The target is a DUF1788 domain-containing protein from Bacillaceae.

Target sequence: MLSEKMHKLKSMIFNDQLAWSRQAGVPFILIAIDETEQLYLLPKLEELQRDGDIQGYSVEIVNVEMLLYELLLKDENGDLSDIYEFEQEDFPEFQTEMQNTLFKLIYQWILEKSEQLGKNGRLLFTRVGSIASHFRLIQLLSKLENKVSIPLCFFIPGTVNSNQFIMLDDIDISGSRAFYL

Starting binder sequence: SEEKKKAMKEEGKEAFEKYRKKNKELREKYEKADGEEAEKVYQQLVEALMLFFKRLDEISKKYS

Predicted complex (target, then binder):
Amino acid sequence: MLSEKMHKLKSMIFNDQLAWSRQAGVPFILIAIDETEQLYLLPKLEELQRDGDIQGYSVEIVNVEMLLYELLLKDENGDLSDIYEFEQEDFPEFQTEMQNTLFKLIYQWILEKSEQLGKNGRLLFTRVGSIASHFRLIQLLSKLENKVSIPLCFFIPGTVNSNQFIMLDDIDISGSRAFYL
Amino acid sequence: SEEKKKAMKEEGKEAFEKYRKKNKELREKYEKADGEEAEKVYQQLVEALMLFFKRLDEISKKYS
């Protein structure tokens, strides 16, 4: 249930010891959110943010879709025309370059934001569909390993059973170095 | 497979031009909007980009 996941998450991230992070070797948490839980997610995250503020933690809720739109505007000084112009000769290369650009932008943003927030920062990522494919999310976490020391929490459509984390669309991300909820 | 590549490129170009037109329309609206209207238009800008990304994925799967 979402309430149980949120209580466990709160206990994991609202302390300075972060024992789970030392055990896992990375500060990453992947939280499975099913379709009904998605409806109530944002209010629960805002509640978590308020609880964090009371306890001295800077909790930031990040809508990845909005973030990517903002990053494309800032980085490109406009719309997507520069990216399309570079790759209009070949669609597969255009799509790959677009995805690589998005990956690079979000990676750099996370580095900067985590530094800005400092050791009391906590990042909660929602609407991660554009980067939640097994290959790209695993790549992102791999690149962030040893670069970020604060909890990064990704709320992902999917289910967890036994030793598997299955995203919607049957993408298995169980091999990621991360704590799963 | 040259016919397949050409068809895929044409669909991608159509998807991109549709996005550019919609994005330009919405950005002009956003400049004139304030308050709740501006928030609504901003959400539409984000949605248009996500629909474009989804369309690109669909095209890629169609010709894979």

Every structure and outcome here comes from computer prediction, and nothing has been measured.

## Positions 13 and 16

Problem: In the binder's first helix, K13 grazes target Y84, while F16 rests against target L80 and Y84. Is the K13->G, F16->Q variant predicted to outperform the starting design?

Solution: No, it is predicted to underperform and is dropped. The pose shifts, Q16 settles against target F86, and binder Y42 and L45 lose their packing on target Y69. Giving up a hydrophobic ring may cost grip, and glycine may loosen the helix.

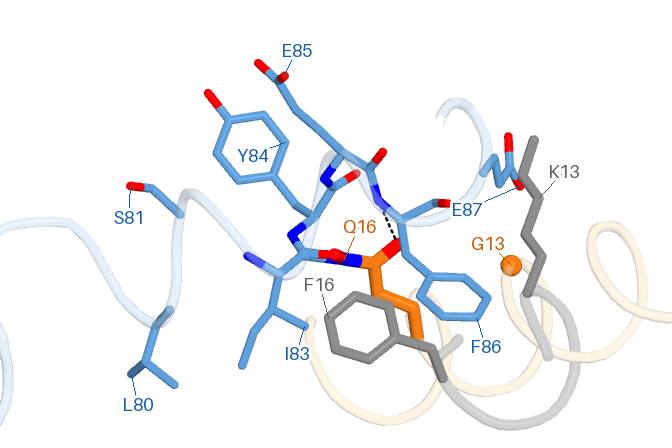
F16->Q and K13->G near target L80, Y84 and F86, with old side chains in gray, new ones in orange and target residues in blue. Dashes in these pictures mark polar contacts in a single prediction; the text follows the consensus of the predictions, so the two can differ.

## Positions 23 and 53

Problem: Binder N23 hydrogen-bonds to target Y69, and F53, in the second helix, sits against target M98 and L102. Should we expect N23->H with F53->L to keep, gain or lose binding?

Solution: It is likely to gain binding, and becomes the running best. H23 keeps the hydrogen bond and also lays its ring against Y69. L53 retains both hydrophobic partners and adds target H134, through packing and a backbone hydrogen bond. Either mutation could account for the gain.

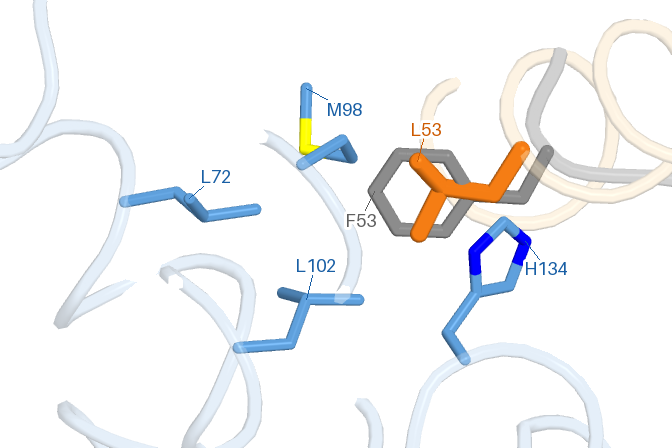
F53->L among target L72, M98, L102 and H134.

## Positions 27 and 45

Problem: Binder R27 brushes target Y69, and binder L45 presses against the same ring. Following R27->D and L45->I, how does predicted binding compare with the running best?

Solution: It is far worse, with no reliable pose, so both mutations are discarded. Aspartate brings negative charge toward an acidic target, and isoleucine branches closer to the backbone than leucine, which may spoil the fit against Y69.

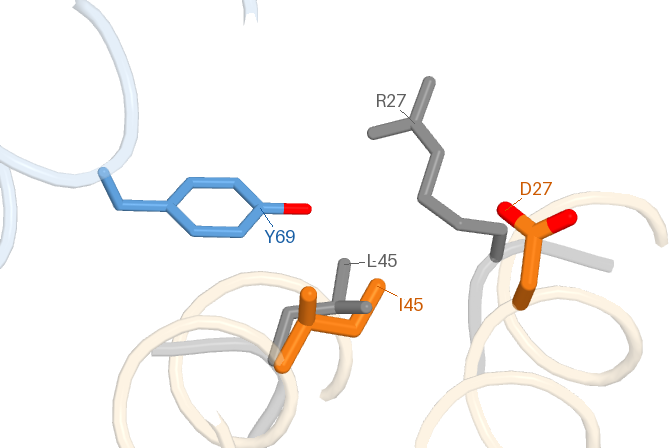
L45->I and R27->D beside target Y69.

## Positions 20 and 53

Problem: Binder R20 makes only glancing contact with target S81, while L53 nestles among target M98, L102 and H134. Does R20->F with L53->W beat the running best in the prediction?

Solution: No, it falls far short, and the binder cannot be placed with confidence. Tryptophan may be too bulky for a site that suits leucine, though the swap from arginine to phenylalanine could also be responsible.

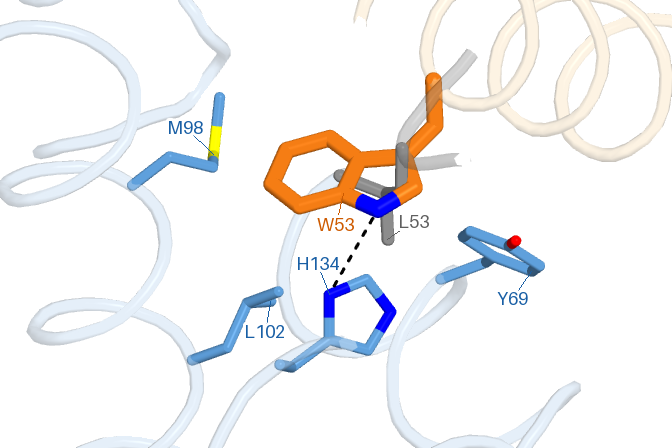
L53->W with target Y69, M98, L102 and H134.

## Positions 17 and 53

Problem: Binder E17 just reaches target Y84, and L53 lies against target M98, L102 and H134. Is the E17->I, L53->N variant expected to keep, gain or lose binding?

Solution: It is likely to lose a great deal, and no dependable pose emerges. Asparagine is close to leucine in size, but its polar amide is probably a poor partner for M98 and L102. The effect of E17->I cannot be separated out.

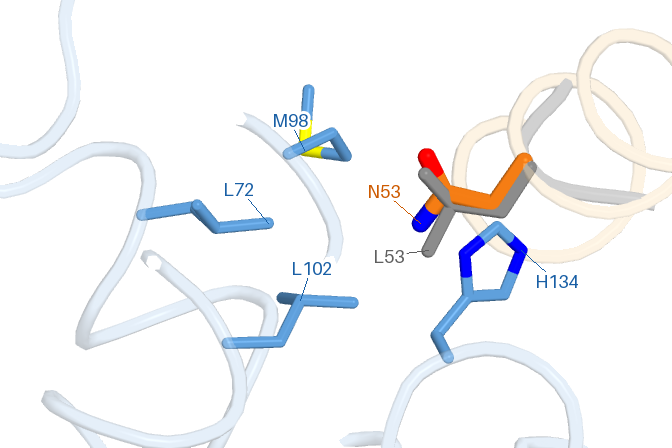
L53->N, laid onto the earlier design's pose, among target L72, M98, L102 and H134.

## Positions 6 and 12

Problem: Binder K6 has no consistent target partner, and G12 only skims target F91. After K6->E and G12->A, how does the binder compare with the running best?

Solution: It is predicted to bind comparably, so the running best stands. E6 also lacks a stable contact, while the methyl group of A12 meets F91. That small addition brings no evident benefit in this pairing.

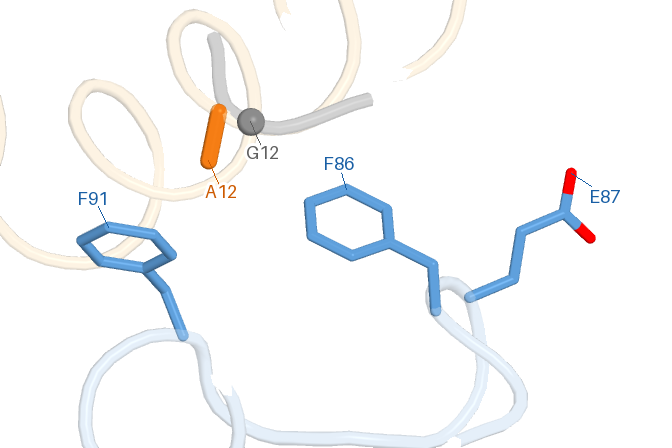
G12->A near target F86, E87 and F91.

## Positions 16 and 43

Problem: Binder F16 leans on target L80 and Y84, and Q43 lightly touches target M66. Is F16->I with Q43->F predicted to outperform the running best?

Solution: No, it does far worse and yields no trustworthy pose. Isoleucine is hydrophobic, but may lack the reach and flat face needed against this target loop. The large ring added at position 43 could interfere as well.

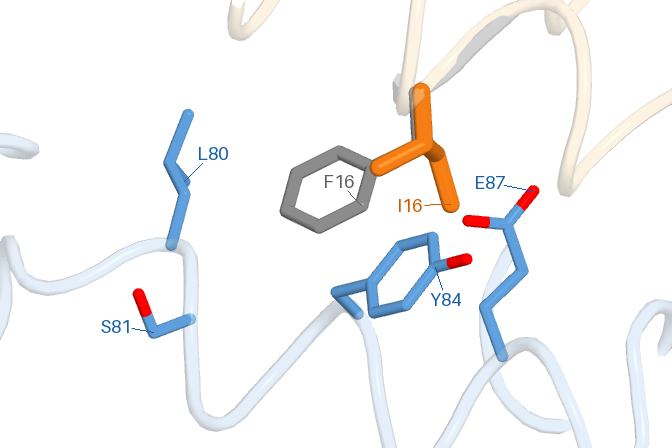
F16->I, laid onto the earlier design's pose, near target L80, S81 and Y84.

## Position 8

Problem: Near the start of the first helix, binder M8 rests on target F91 and P92. Would M8->E be expected to keep, gain or lose binding?

Solution: It is likely to gain binding, and becomes the running best. This mutation comes alone, so it earns the credit, but the contacts do not explain why: E8 touches the same two residues. Perhaps glutamate's carbon stem supplies the packing while its charge stabilizes the helix's beginning.

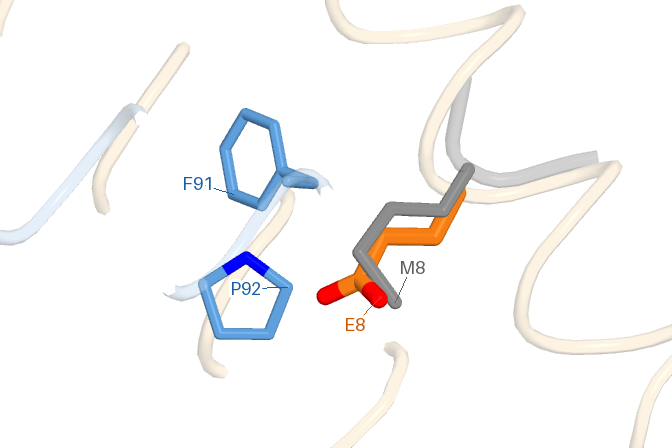
M8->E beside target F91 and P92.

## Positions 9 and 27

Problem: Binder K9 lies along target E87 and hydrogen-bonds to its backbone, while R27 brushes target Y69 and L73. Following K9->G and R27->M, how does predicted binding compare with the running best?

Solution: It is worse, and the variant is set aside. G9 merely grazes target Q88 and F91, and M27 grazes Y69. Binder R20 picks up target D79, but the lost hydrogen bond and the removal of two positive charges plausibly matter more.

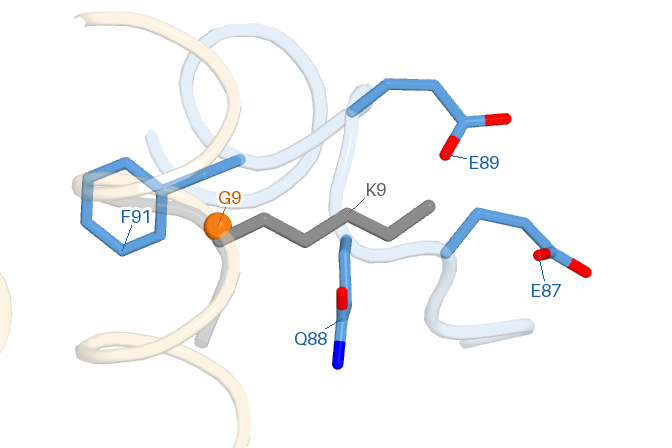
K9->G near target E87, Q88, E89 and F91.

## Positions 49 and 50

Problem: Midway along the second helix, binder L49 fits against target Y69 and L72, and M50 against target E65. Does the prediction put L49->R with M50->L ahead of the running best?

Solution: No, it lands far behind, without a convincing pose. Arginine probably forces a charge into a hydrophobic patch, a penalty even on an acidic target. The shorter side chain at position 50 may contribute.

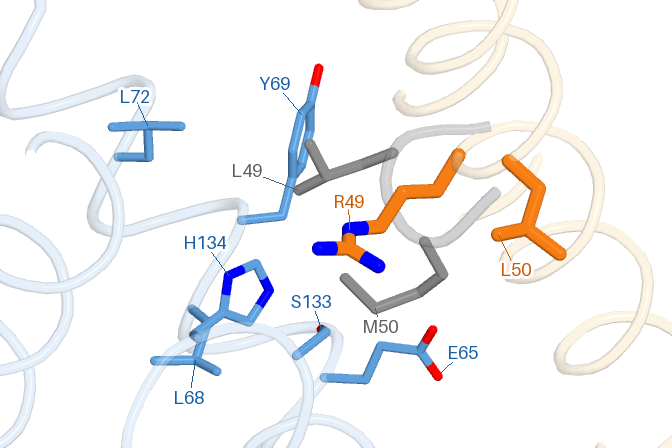
L49->R and M50->L near target E65, Y69, L72 and H134.

## Positions 23 and 53

Problem: Binder H23 both touches and hydrogen-bonds to target Y69, and L53 contacts target M98 and L102. Is H23->Q with L53->F expected to keep, gain or lose binding?

Solution: It is likely to lose binding, so H23 and L53 stay. Q23 makes only faint contact with target Y69 and G78, whereas F53 keeps leucine's partners. That suggests the lost hold on Y69 matters, though these positions have again changed together.

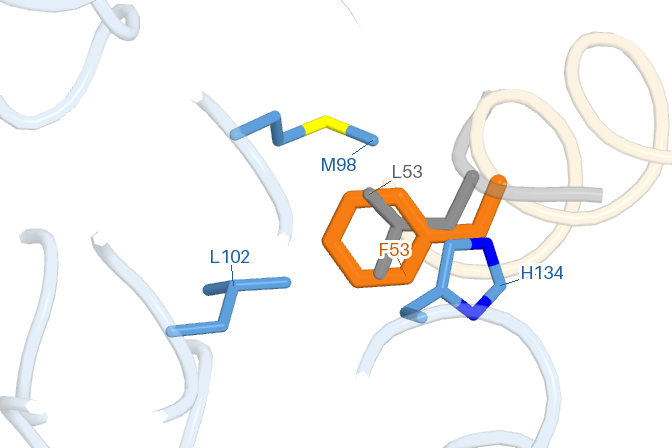
L53->F among target M98, L102 and H134.

## Positions 16 and 46

Problem: Binder F16 covers target L80, I83 and Y84, while V46 tucks against target E65, M66 and Y69. With F16->T and V46->F, how does the binder compare with the running best?

Solution: It is predicted to bind far worse, and its placement is uncertain. Threonine probably leaves the loop poorly covered, while phenylalanine may crowd the space that valine fills. Either could be enough.

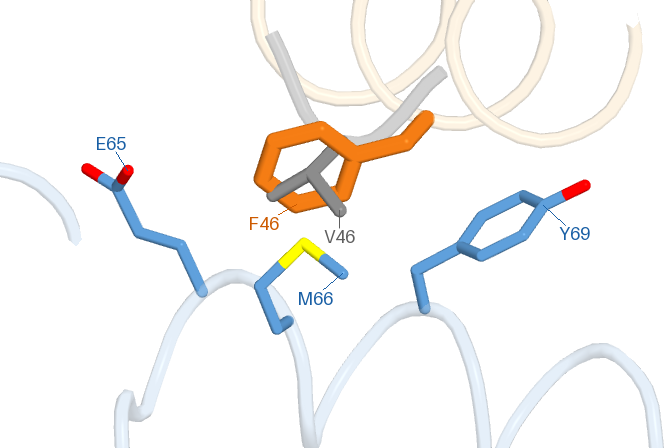
V46->F by target E65, M66 and Y69.

## Positions 8 and 16

Problem: Binder E8 sits on target F91 and P92, and F16 on target L80, I83 and Y84. Is the E8->V, F16->Y variant predicted to outperform the running best?

Solution: No, it underperforms and is dropped. V8 reaches only F91. Y16 hydrogen-bonds to the backbone of target D79 but gives up the earlier packing, and binder D57 loses a hydrogen bond to target Q95. The added hydroxyl may draw the ring out of place, although the shorter V8 could share the blame.

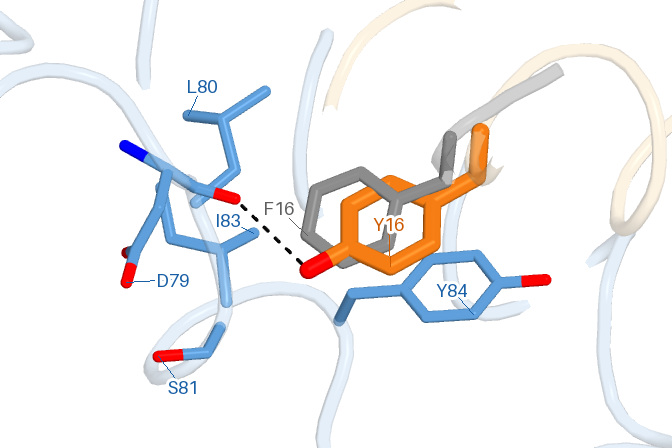
F16->Y near target D79, L80, I83 and Y84.

## Positions 19 and 27

Problem: Binder Y19 rests against target L80, and R27 skims target Y69 and L73. Should Y19->F with R27->K be expected to keep, gain or lose binding?

Solution: It is likely to gain binding, and becomes the running best. F19 stays on L80, and K27 grazes target G78. Binder H23 now meets L80 in place of F16, and K9 hydrogen-bonds to the backbone of target F86, though the D57 bond to target Q95 disappears. Shedding the hydroxyl may suit the greasy L80 while lysine preserves the charge, but neither mutation is tested alone.

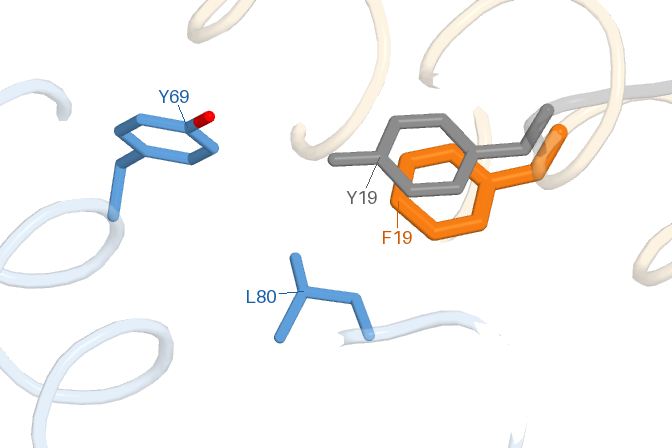
Y19->F beside target Y69 and L80.

## Position 46

Problem: Binder V46 fits against target E65, M66 and Y69. Following V46->A, how does predicted binding compare with the running best?

Solution: It is far worse, so valine stays. A46 touches the same residues, but contacts rearrange along the first helix, where K9 loses its hydrogen bond to target F86. Alanine probably underfills the site. Together with the earlier phenylalanine variant, this suggests a narrow size preference.

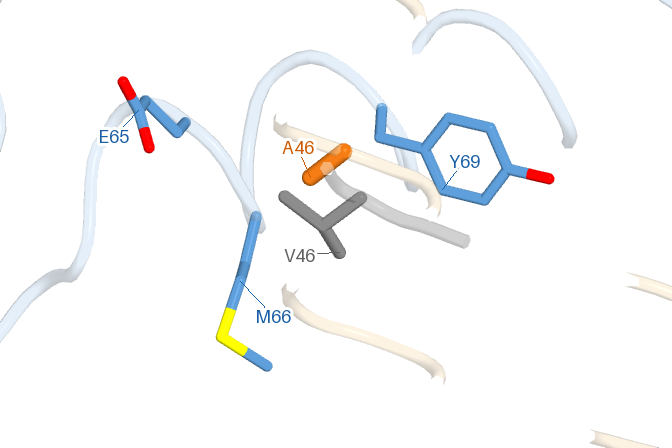
V46->A against target E65, M66 and Y69.

## Positions 17 and 59

Problem: Binder E17 now lies against target F86, and I59, late in the second helix, against target F91. Is E17->S with I59->L predicted to outperform the running best?

Solution: No, it does far worse and is discarded. Neither new residue holds a lasting contact, and binder K9 and K13 lose their grip on F86. Serine is probably too short, and leucine's different branching may miss F91.

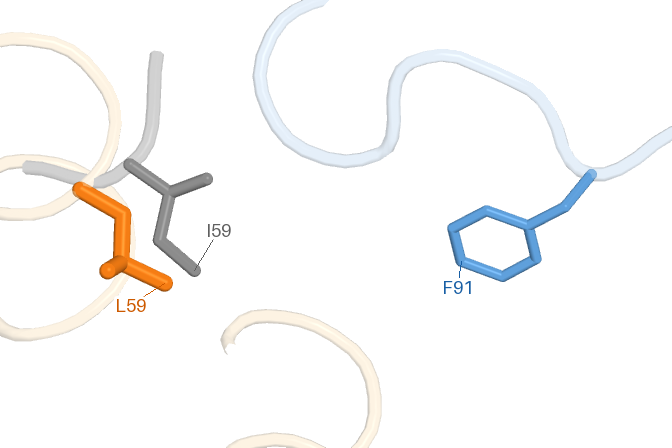
I59->L beside target F91.

## What this target wants

The best design overall carries M8->E, Y19->F, N23->H, R27->K and F53->L. It has a confidently modelled interface and is predicted to bind far better than the start.

Final binder sequence: SEEKKKAEKEEGKEAFEKFRKKHKELKEKYEKADGEEAEKVYQQLVEALMLFLKRLDEISKKYS

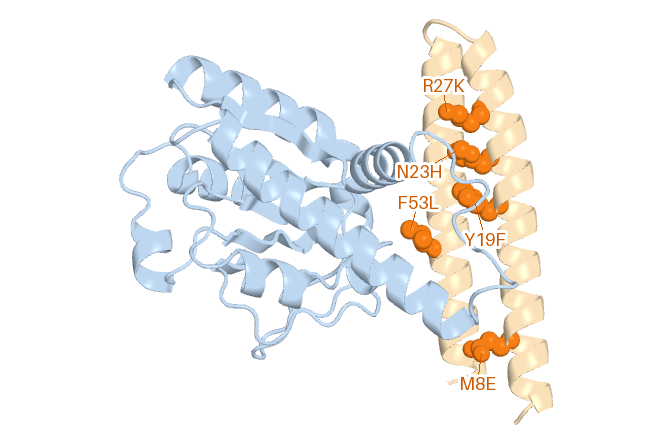
The final complex, with the target pale blue, the binder pale orange and side chains changed from the start as orange spheres.

On the binder's second helix, the predictions favor closely fitted hydrophobic side chains: L45, V46 and L49 around target Y69, L53 against target M98, L102 and H134, and F52, L56 and I59 along target F91 and F94. Binder Y42 adds a hydrogen bond to target E70.

On the first helix, they favor phenylalanine at 16 and 19 against the target loop from L80 to F86, and histidine at 23 to pack and hydrogen-bond with target Y69. Long charged side chains suit the edges: E8 on target F91 and P92, E17 on target F86, and K9, which bonds to the F86 backbone and forms a salt bridge with target D90.

The predictions discourage shrinking or enlarging binder V46, putting polar groups at 49 or 53, replacing F16, and removing positive charge at 9 or 27. Only M8->E and V46->A are tested alone, so the other preferences are more tentative.